A tryptophan in one of the target's loops was the landmark of this site, the meeting point of the antibody's heavy and light chains. The target was a bacterial MbtH domain protein, and the binder was an antibody Fv. All the structures and binding effects here came from computation, with nothing measured at the bench.

Target sequence: MNNPFDNESGEFVVLINDEGQHSLWPTFRETPKGWRIAFGEGGRSRAECLGYIEQAWTDIRPLSLRA

Starting heavy and light chains: VH: QVQLVQSGAEVKKPGSSVKVSCKASGGIFSDLDISWVRQAPGQGLEWMGGIIPDLDVTNYAQKFQGRVTITADESTSTAYMELSSLRSEDTAVYYCARLPGIDIDDPIDVWGQGTTVTVSS VL: QSVLTQPPSVSEAPRQRVTISCSGSSSNIGKYIFNWYQQLPGKAPKLLIYYNNKRASGVSDRFSGSKSGTSASLAISGLQSEDEADYYCAALDLITFRWVFGGGTQLTVL

Predicted starting complex, target first:
């Protein structure tokens, strides 16, 4: 598999960090420090994960910078 | 301490291919996401792609998709980058590197010494 | 042309402060994690800042990283002659996990 993040048939989760940034993350990789699963525990399709991000991440500014 | 040591300089003709090696030592090779970054003379840095060695999983920059092949050999702790259909614009220094990703506690930054590839007729 | 735009050069006097910007196109800068690199002539790049604003091991606190909704910035205070170098932002796309580097900024300390 040559590009896991573009794999439409892959299994993913959505990660979120303390700044509210969201990341698409393949289930075959260990969750990195500083991030937690926001959606898709156990694995979901790429399309489902991207749909979640589109609806959930509406203000991309770091949470620490919002007044 | 992780070290990355690259193969020596190459002089190539247009239309040929080059394969640069990157040997890791002083760490666990399977834990290293190895990236390839090039720099043409007088130009900036350009990410070409990378590999997760133990999973044999590659991610390429769109510009290089179809021309670059990145592989790894865990038994020798060596990553490879092969660039095909070389043109004069591919003349550059090619680096292998471990770039810190999104892990908040993993600032590992290691670069090879660079490999000069000259493409001339 | 790079997706990330940096000023080609900046200059400032010793002991002063300089800020180097890294601006994206109309797409949102917040969708990236940023690293900053210093490159001395003839040398491989060296990490200064990772994860947007964290200093790499051994990097002076004169270097700091920040970002807003429109750009990432590297600030260097107390400028010294050894700070003369090229500086690159690098952005990791949180969806595709592809890196992109800015075009680089040449810093001169006058």
């Amino acid at each position: 598999m040559n590009n896991p993040f573009d794999n439409e048939s892959g299994e993913f989760v959505v990660l979120i960090n303390d700044e509210g940034q969201h990341s698409l993350w393949p289930t075959f990789r260990e969750t990195p420090k500083g991030w937690r699963i926001a959606f898709g525990e156990g694995g979901r399709s790429r399309a489902e994960c991207l749909g979640y991000i589109e609806q959930a991440w509406t203000d991309i500014r770091p949470l620490s910078l919002r007044a | 301490q992780v070290q990355l040591v690259q193969s020596g300089a190459e002089v190539k003709k247009p239309g040929s291919s080059v394969k640069v090696s990157c040997k890791a030592s002083g760490g666990i090779f399977s834990d290293l996401d190895i990236s390839w970054v090039r720099q043409a003379p007088g130009q900036g840095l350009e990410w070409m792609g990378g590999i997760i060695p133990d999973l044999d999983v590659t991610n390429y920059a769109q510009k290089f998709q179809g021309r670059v092949t990145i592989t790894a050999d865990e038994s020798t702790s060596t990553a490879y980058m092969e660039l095909s259909s070389l043109r004069s614009e591919d003349t550059a220094v090619y680096y292998c590197a471990r770039l810190p990703g999104i892990d908040i506690d993993d600032p590992i930054d290691v670069w090879g010494q660079g490999t000069t590839v000259t493409v001339s007729s | 042309q790079s997706v990330l735009t940096q000023p080609p050069s900046v200059s400032e006097a010793p002991r002063q402060r300089v800020t180097i910007s890294c601006s994206g196109s109309s797409s949102n800068i917040g969708k990236y994690i940023f690293n900053w690199y210093q490159q001395l002539p003839g040398k491989a790049p060296k990490l200064l800042i990772y994860y947007n604003n964290k200093r790499a091991s051994g990097v002076s606190d004169r270097f700091s990283g920040s970002k807003s909704g429109t750009s990432a910035s590297l600030a260097i205070s107390g400028l010294q002659s050894e700070d003369e170098a090229d500086y690159y932002c690098a952005a990791l796309d949180l969806i595709t996990f592809r890196w992109v580097f800015g075009g680089g900024t040449q810093l001169t300390v006058l």

Numbering ran sequentially along each chain, without an antibody numbering scheme. In the starting model, heavy CDR3 lay along the target's Pro32 to Trp35 loop, heavy CDR2 met its N-terminus, and light CDR3 ran beside the strand carrying Ser23 and Leu24. Each mutant carried one substitution and was compared with the incumbent, meaning the best design up to that point.

With light L94Y, predicted affinity fell steeply. The original leucine, in CDR3, nestled against the target's Gln21, Ser23 and Trp35, while its backbone hydrogen-bonded to Ser23 and Leu24. The tyrosine mutant could not be placed reliably on the target, so its contacts could not be read. A plausible inference was that the site fitted leucine closely and had no room for a rigid ring.

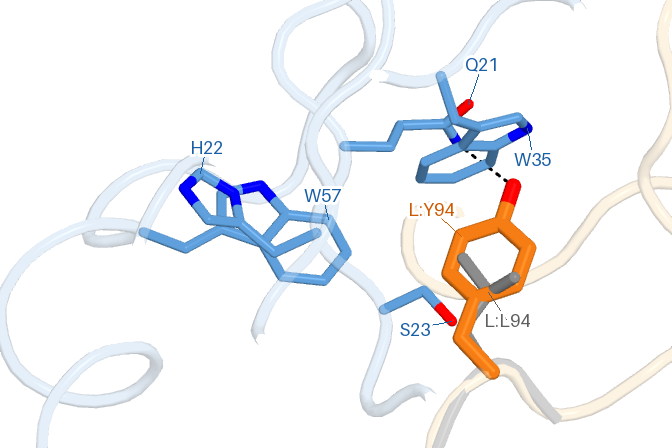
Light L94Y near target Gln21, Ser23 and Trp35, with the old side chain in gray, the new one in orange and target residues in blue. Throughout, dashed lines are the polar contacts of just the one model drawn; the description keeps to bonds found in a majority of the models.

Light L94W was predicted to destabilize the complex severely. Again there was no trustworthy binding geometry to set against leucine's contacts with target Gln21, Ser23 and Trp35. Tryptophan offers plenty of nonpolar surface, but that is useful only where it fits. Extra bulk here might have pushed the loop away from its backbone pairing with the target strand.

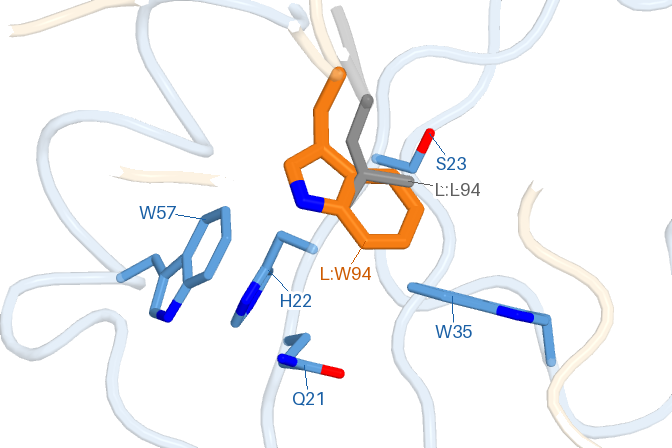
Light L94W with target Gln21, His22, Ser23 and Trp35.

Heavy I102M improved predicted binding and became the incumbent. Like isoleucine, methionine lay against the target's Trp25, Pro32 and Trp35 and made a backbone hydrogen bond to Trp35. The differences appeared elsewhere: light Ile33 reached target Trp35, light Asn52 bonded to target Gln21, and light Phe97 met target Arg29. Heavy Asp103 lost its hydrogen bond to the backbone of target Lys33. A nonpolar side chain suited this ring-lined patch, but the unchanged partners at position 102 did not explain the gain.

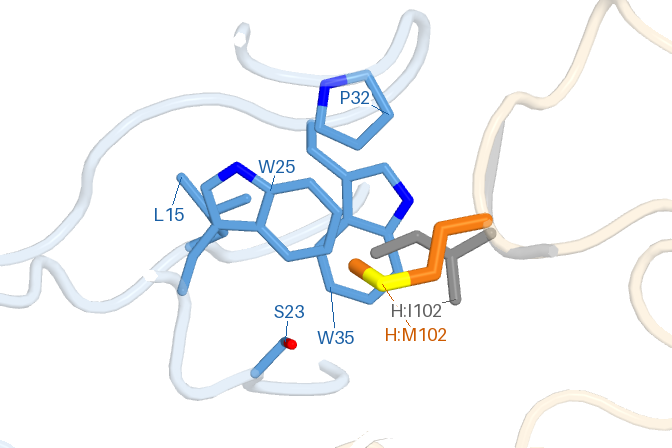
Heavy I102M among target Trp25, Pro32 and Trp35.

Computed binding went down sharply with light F97V. Phenylalanine had spanned the target's Phe5, Trp25 and Arg29, whereas valine kept the aromatic partners and fell short of the arginine. Light Ile33 also lost touch with target Trp35. The position seemed to need a ring's reach and flat face, which can lie against an arginine as well as against other rings.

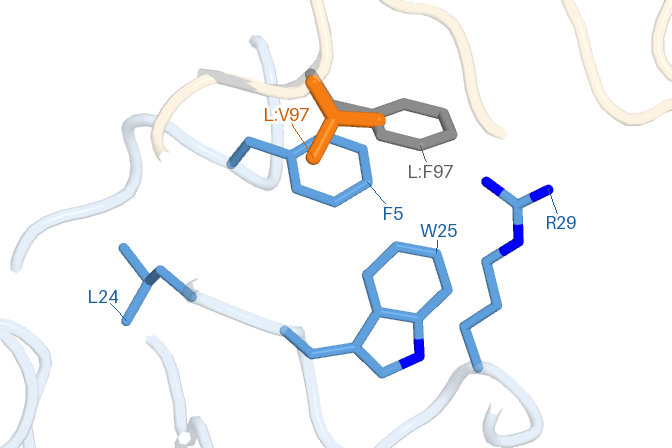
Light F97V beside target Phe5, Trp25 and Arg29.

Light K31P was predicted to be harmful. Both lysine and proline rested against the target's Trp57, so this CDR1 position kept its partner, although light Phe97 lost contact with target Arg29. The local contacts left the cause unclear. Proline's restricted backbone might have altered the loop, or lysine's long chain might have covered the tryptophan better.

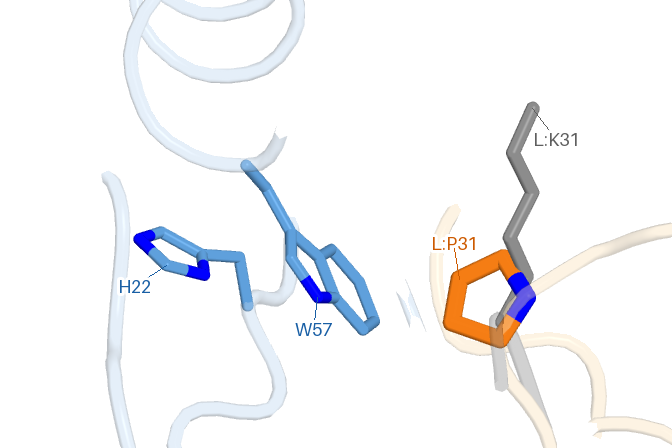
Light K31P next to target His22 and Trp57.

Predicted binding was greatly reduced by heavy D103W. Aspartate had sat against the target's Lys33, and tryptophan instead leaned on the neighboring Pro32. Aromatic rings often pair well with proline, but this exchange did not pay. A small acidic residue probably suited the lysine's surroundings better, even though no salt bridge was modelled between them.

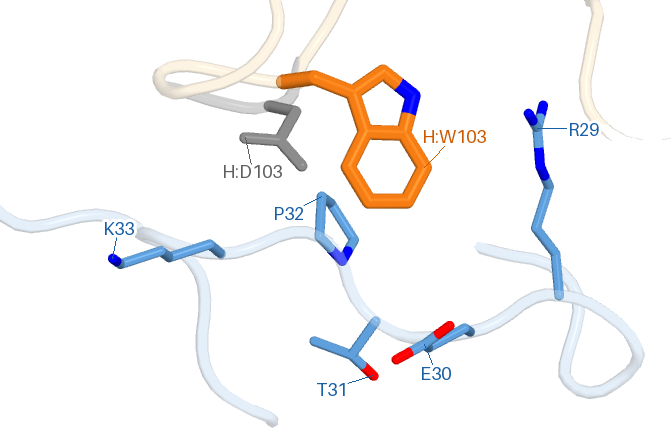
Heavy D103W along the target loop containing Pro32 and Lys33.

For light F97Y, predicted affinity rose, and this mutant took over as the incumbent with heavy Met102 retained. Tyrosine preserved the ring's contacts with target Phe5, Trp25 and Arg29 and added a hydrogen bond to Arg29. Farther off, the backbone of heavy Tyr60 and the side chain of heavy Gln65 bonded to target Asn3. The likeliest reading was that the hydroxyl supplied a polar partner for the arginine without giving up any aromatic packing.

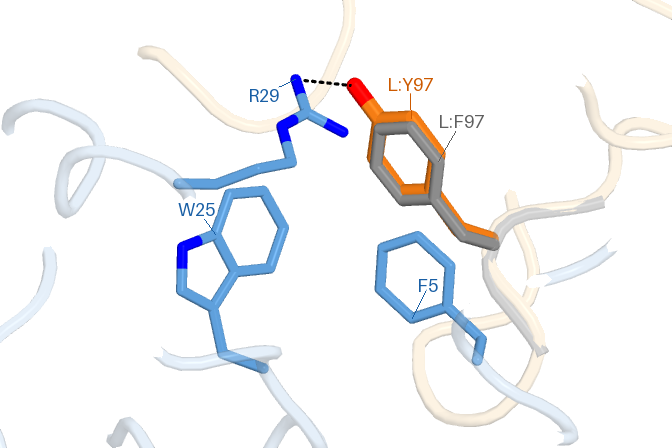
Light F97Y with target Phe5, Trp25 and Arg29.

Heavy T58S left predicted binding essentially unchanged, and threonine stayed. In the incumbent, this CDR2 residue made backbone hydrogen bonds with the target's Met1 and Asn3 and also bonded to Asn2. Serine merely grazed target Pro4. Losing those bonds at no evident cost suggested that they contributed little, as might be expected at a mobile chain end.

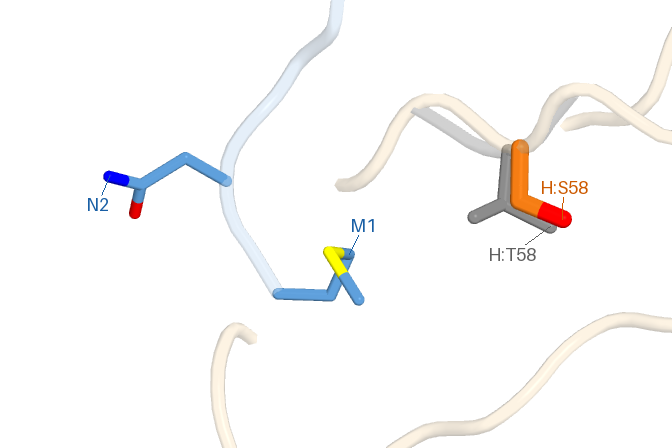
Heavy T58S near target Met1 and Asn2.

Heavy V57Y was predicted to be harmless but no improvement, so it was not kept. Tyrosine touched the same target residues as valine, Pro4 and Phe28. The backbone of light Thr96 picked up a hydrogen bond to target Asn3, while heavy Tyr60 and Gln65 lost theirs. There appeared to be room for a ring here, but no new partner for it.

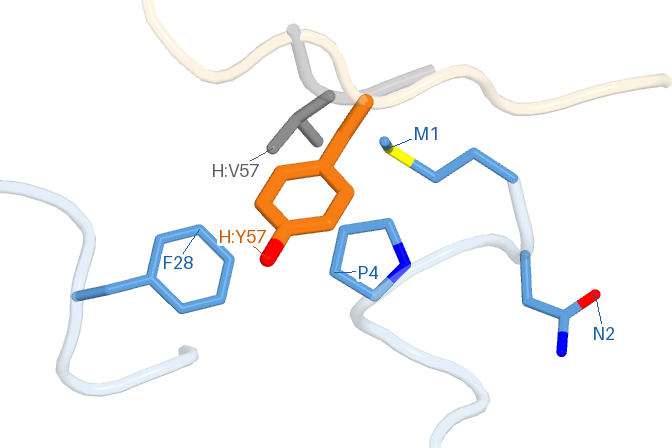
Heavy V57Y beside target Pro4 and Phe28.

Light I33D was predicted to be very harmful. Isoleucine's nonpolar contact with target Trp35 gave way to a hydrogen bond from aspartate to target Gln21, and the backbones of light Gly30 and Tyr32 lost their own bonds to that glutamine. Heavy Asp105 also left target Lys33. New contacts of light Lys31 with target Ile60 and light Tyr32 with target Trp57 did not compensate. Placing a charge beside the tryptophan was probably costly, and it seemed to disturb how CDR1 held Gln21.

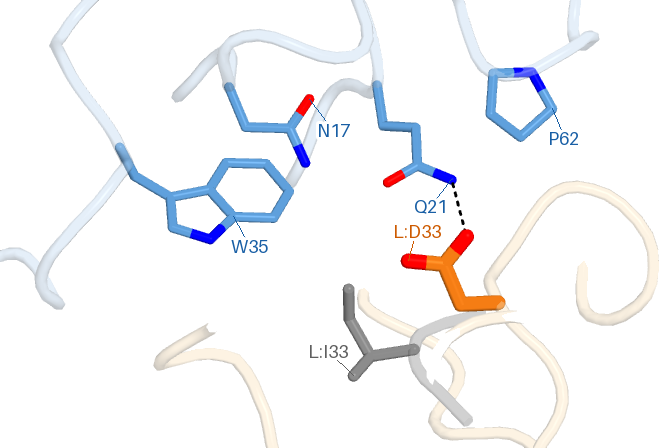
Light I33D near target Asn17, Gln21 and Trp35.

With light L94N, computed binding went far down. Asparagine kept the contact and backbone hydrogen bond with target Ser23, but lost leucine's contacts with Gln21 and Trp35 and the backbone pairing with Leu24. Elsewhere, heavy Val57 left target Phe28, the bonds to target Asn3 shifted from heavy Tyr60 and Gln65 to light Thr96, and light Lys67 met target Pro62. Asparagine is close to leucine in size, so bulk could not be the whole story at this position. Together with the aromatic mutants, it implied a need for both a compact shape and a nonpolar surface.

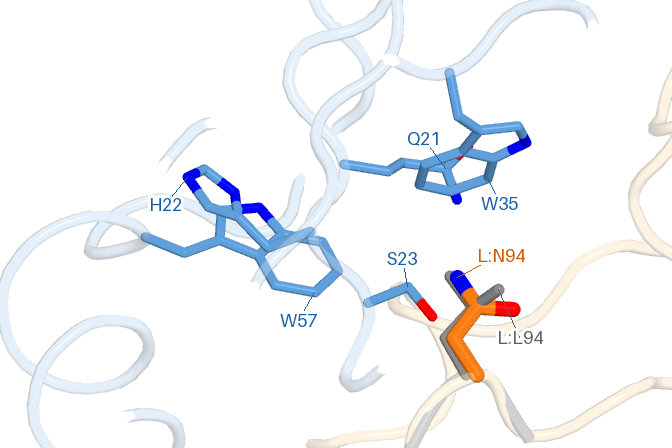
Light L94N with target Gln21, Ser23 and Trp35.

Predicted affinity fell with light R98Y. Arginine's salt bridge to the target's Asp6 became a hydrogen bond from tyrosine, and the bonds to target Asn3 again moved from heavy Tyr60 and Gln65 to light Thr96. That shift had also accompanied the neutral heavy V57Y, which made the missing positive charge the more likely cause. A neutral donor was apparently a poorer match for the carboxylate.

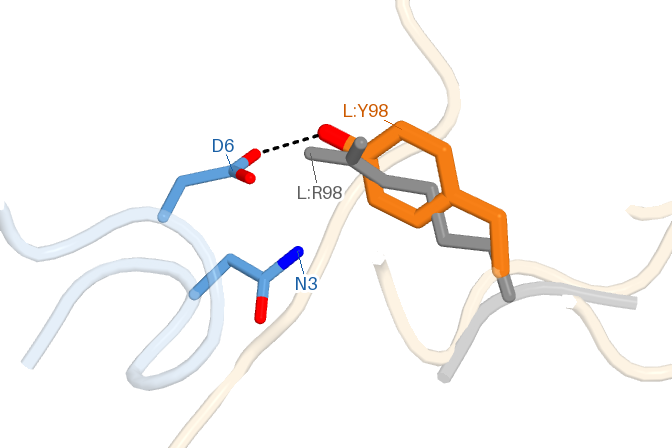
Light R98Y next to target Asn3 and Asp6.

Light Y97I was predicted to destabilize the complex. Isoleucine still touched target Phe5 and Trp25 but gave up both the packing and the hydrogen bond with Arg29. This outweighed a new contact between heavy Asn59 and target Phe5 and a salt bridge between heavy Asp105 and target Lys33. As with valine, being hydrophobic did not seem sufficient, since only the aromatic residues tried here reached the arginine.

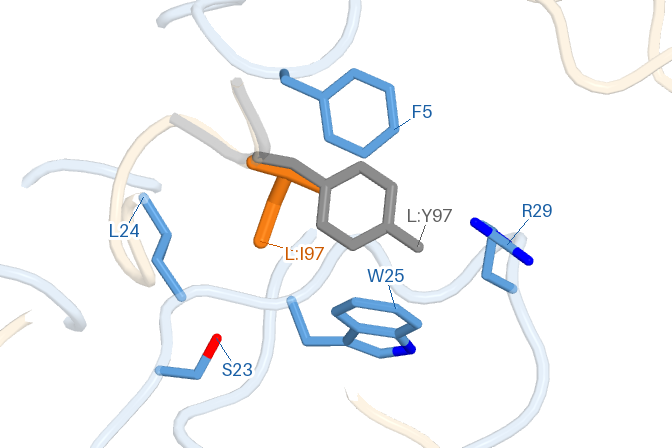
Light Y97I beside target Phe5, Trp25 and Arg29.

Computed binding went up with light G30M, which joined heavy Met102 and light Tyr97 in a new incumbent. Glycine had offered target Gln21 only a backbone hydrogen bond, and methionine kept that bond while laying its side chain against the glutamine. Light Asn52 also gained a hydrogen bond to target Glu19, and light Ile95 extended its contacts to Ile53 and Trp57 on the target's helix. The flexible side chain probably filled unused space, though the benefit could also have come from closer seating of the light chain.

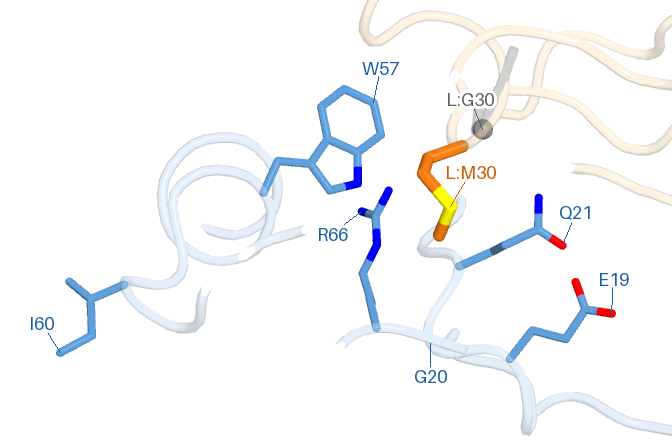
Light G30M near target Glu19, Gly20, Gln21 and Trp57.

Heavy V57Y, tried again on this incumbent, made no real difference to predicted affinity and was set aside. Tyrosine once more matched valine's contacts with target Pro4 and Phe28, this time with no changes elsewhere. The same result in both backgrounds suggested that extra size bought nothing here.

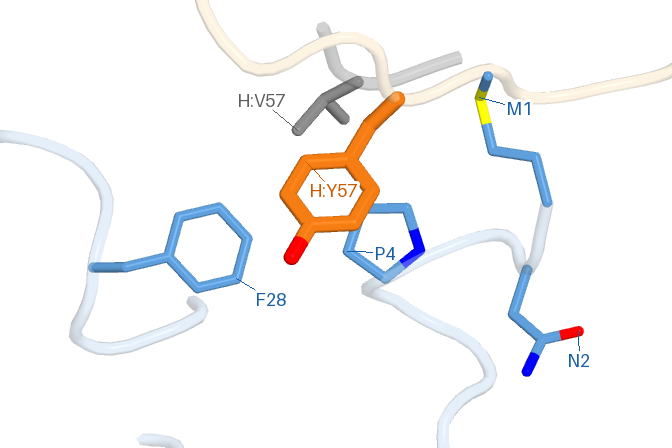
Heavy V57Y with target Met1, Asn2, Pro4 and Phe28.

Predicted binding held about steady with heavy M102V, and methionine remained. Valine kept the contacts with target Trp25, Pro32 and Trp35 and the backbone bond to Trp35, although light Tyr97 lost its hydrogen bond to target Arg29. This argued against crediting methionine's earlier gain simply to its length or lack of branching. It also cautioned against treating the tyrosine's hydrogen bond as indispensable.

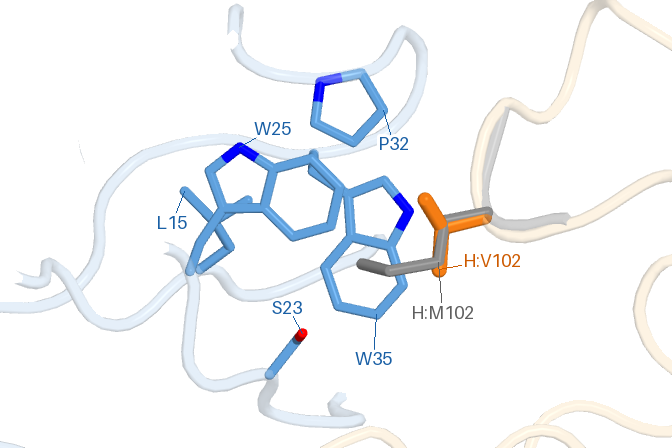
Heavy M102V among target Trp25, Pro32 and Trp35.

Light I33V was predicted to be neutral, leaving the incumbent in place. The shorter valine only brushed target Gln21 and Trp35, while light Tyr51 gained a packing contact with the tryptophan that may have compensated. Set beside the aspartate mutant, this suggested that staying nonpolar mattered more than isoleucine's exact reach.

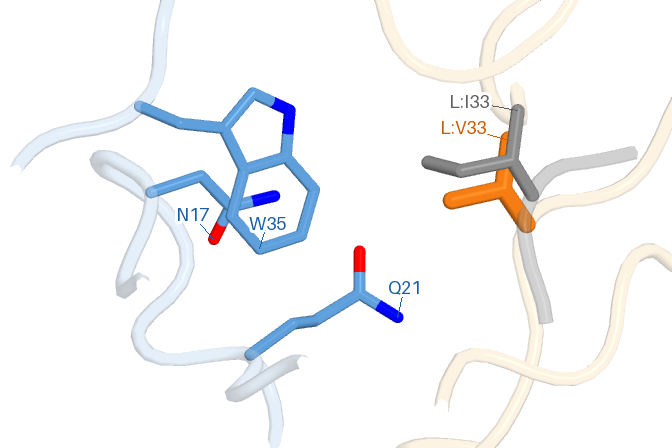
Light I33V near target Asn17, Gln21 and Trp35.

Computed binding stayed about level with light I29V, which was not adopted. Both isoleucine and valine made only glancing contact with target Gln21, and a new contact between heavy Met102 and target Ser23 brought no evident benefit. Removing a single carbon at a position so little involved with the target understandably had little effect.

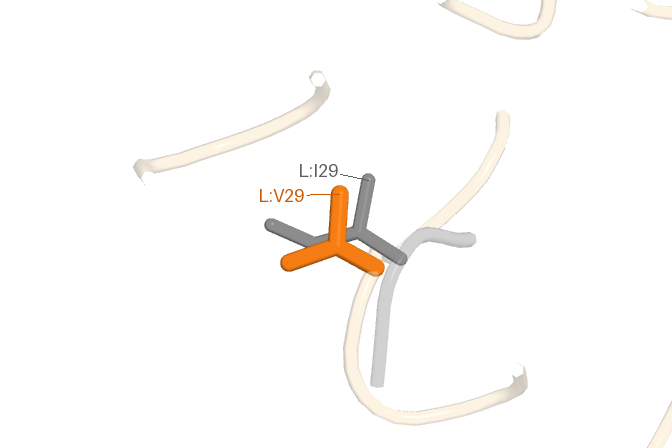
Light I29V, with no target residue close enough to be drawn.

The best design overall carried heavy I102M, light F97Y and light G30M. Its predicted binding was far better than that of the starting antibody, and its interface was modelled with confidence.

Final heavy and light chains: VH: QVQLVQSGAEVKKPGSSVKVSCKASGGIFSDLDISWVRQAPGQGLEWMGGIIPDLDVTNYAQKFQGRVTITADESTSTAYMELSSLRSEDTAVYYCARLPGMDIDDPIDVWGQGTTVTVSS VL: QSVLTQPPSVSEAPRQRVTISCSGSSSNIMKYIFNWYQQLPGKAPKLLIYYNNKRASGVSDRFSGSKSGTSASLAISGLQSEDEADYYCAALDLITYRWVFGGGTQLTVL

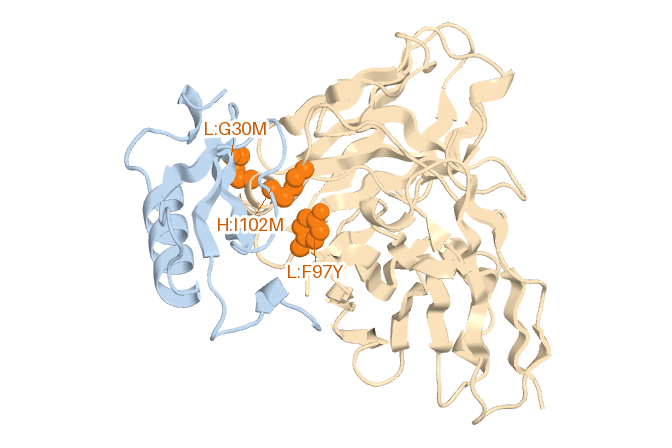
The whole final complex, with the target in pale blue, the binder in pale orange and the side chains that differ from the start as orange spheres.

The predictions favored a binder that surrounded the target's Trp25 and Trp35 with well-fitted, largely nonpolar side chains. Light 94 did best as leucine, with its backbone paired to the target strand. Light 97 called for an aromatic ring reaching target Arg29, preferably tyrosine. Heavy 102 favored methionine over isoleucine, with valine about as good as methionine, and light 33 accepted isoleucine or valine. Around that core, the models preferred methionine at light 30 against target Gln21, lysine at light 31 against target Trp57, arginine at light 98 opposite target Asp6, and aspartate at heavy 103 beside target Lys33.

The substitutions to avoid, by the same predictions, were large rings or a polar amide at light 94, branched aliphatic residues at light 97, a negative charge at light 33, proline at light 31, tryptophan at heavy 103 and loss of the positive charge at light 98. Heavy 57, heavy 58 and light 29 tolerated the substitutions tried but gained nothing from them.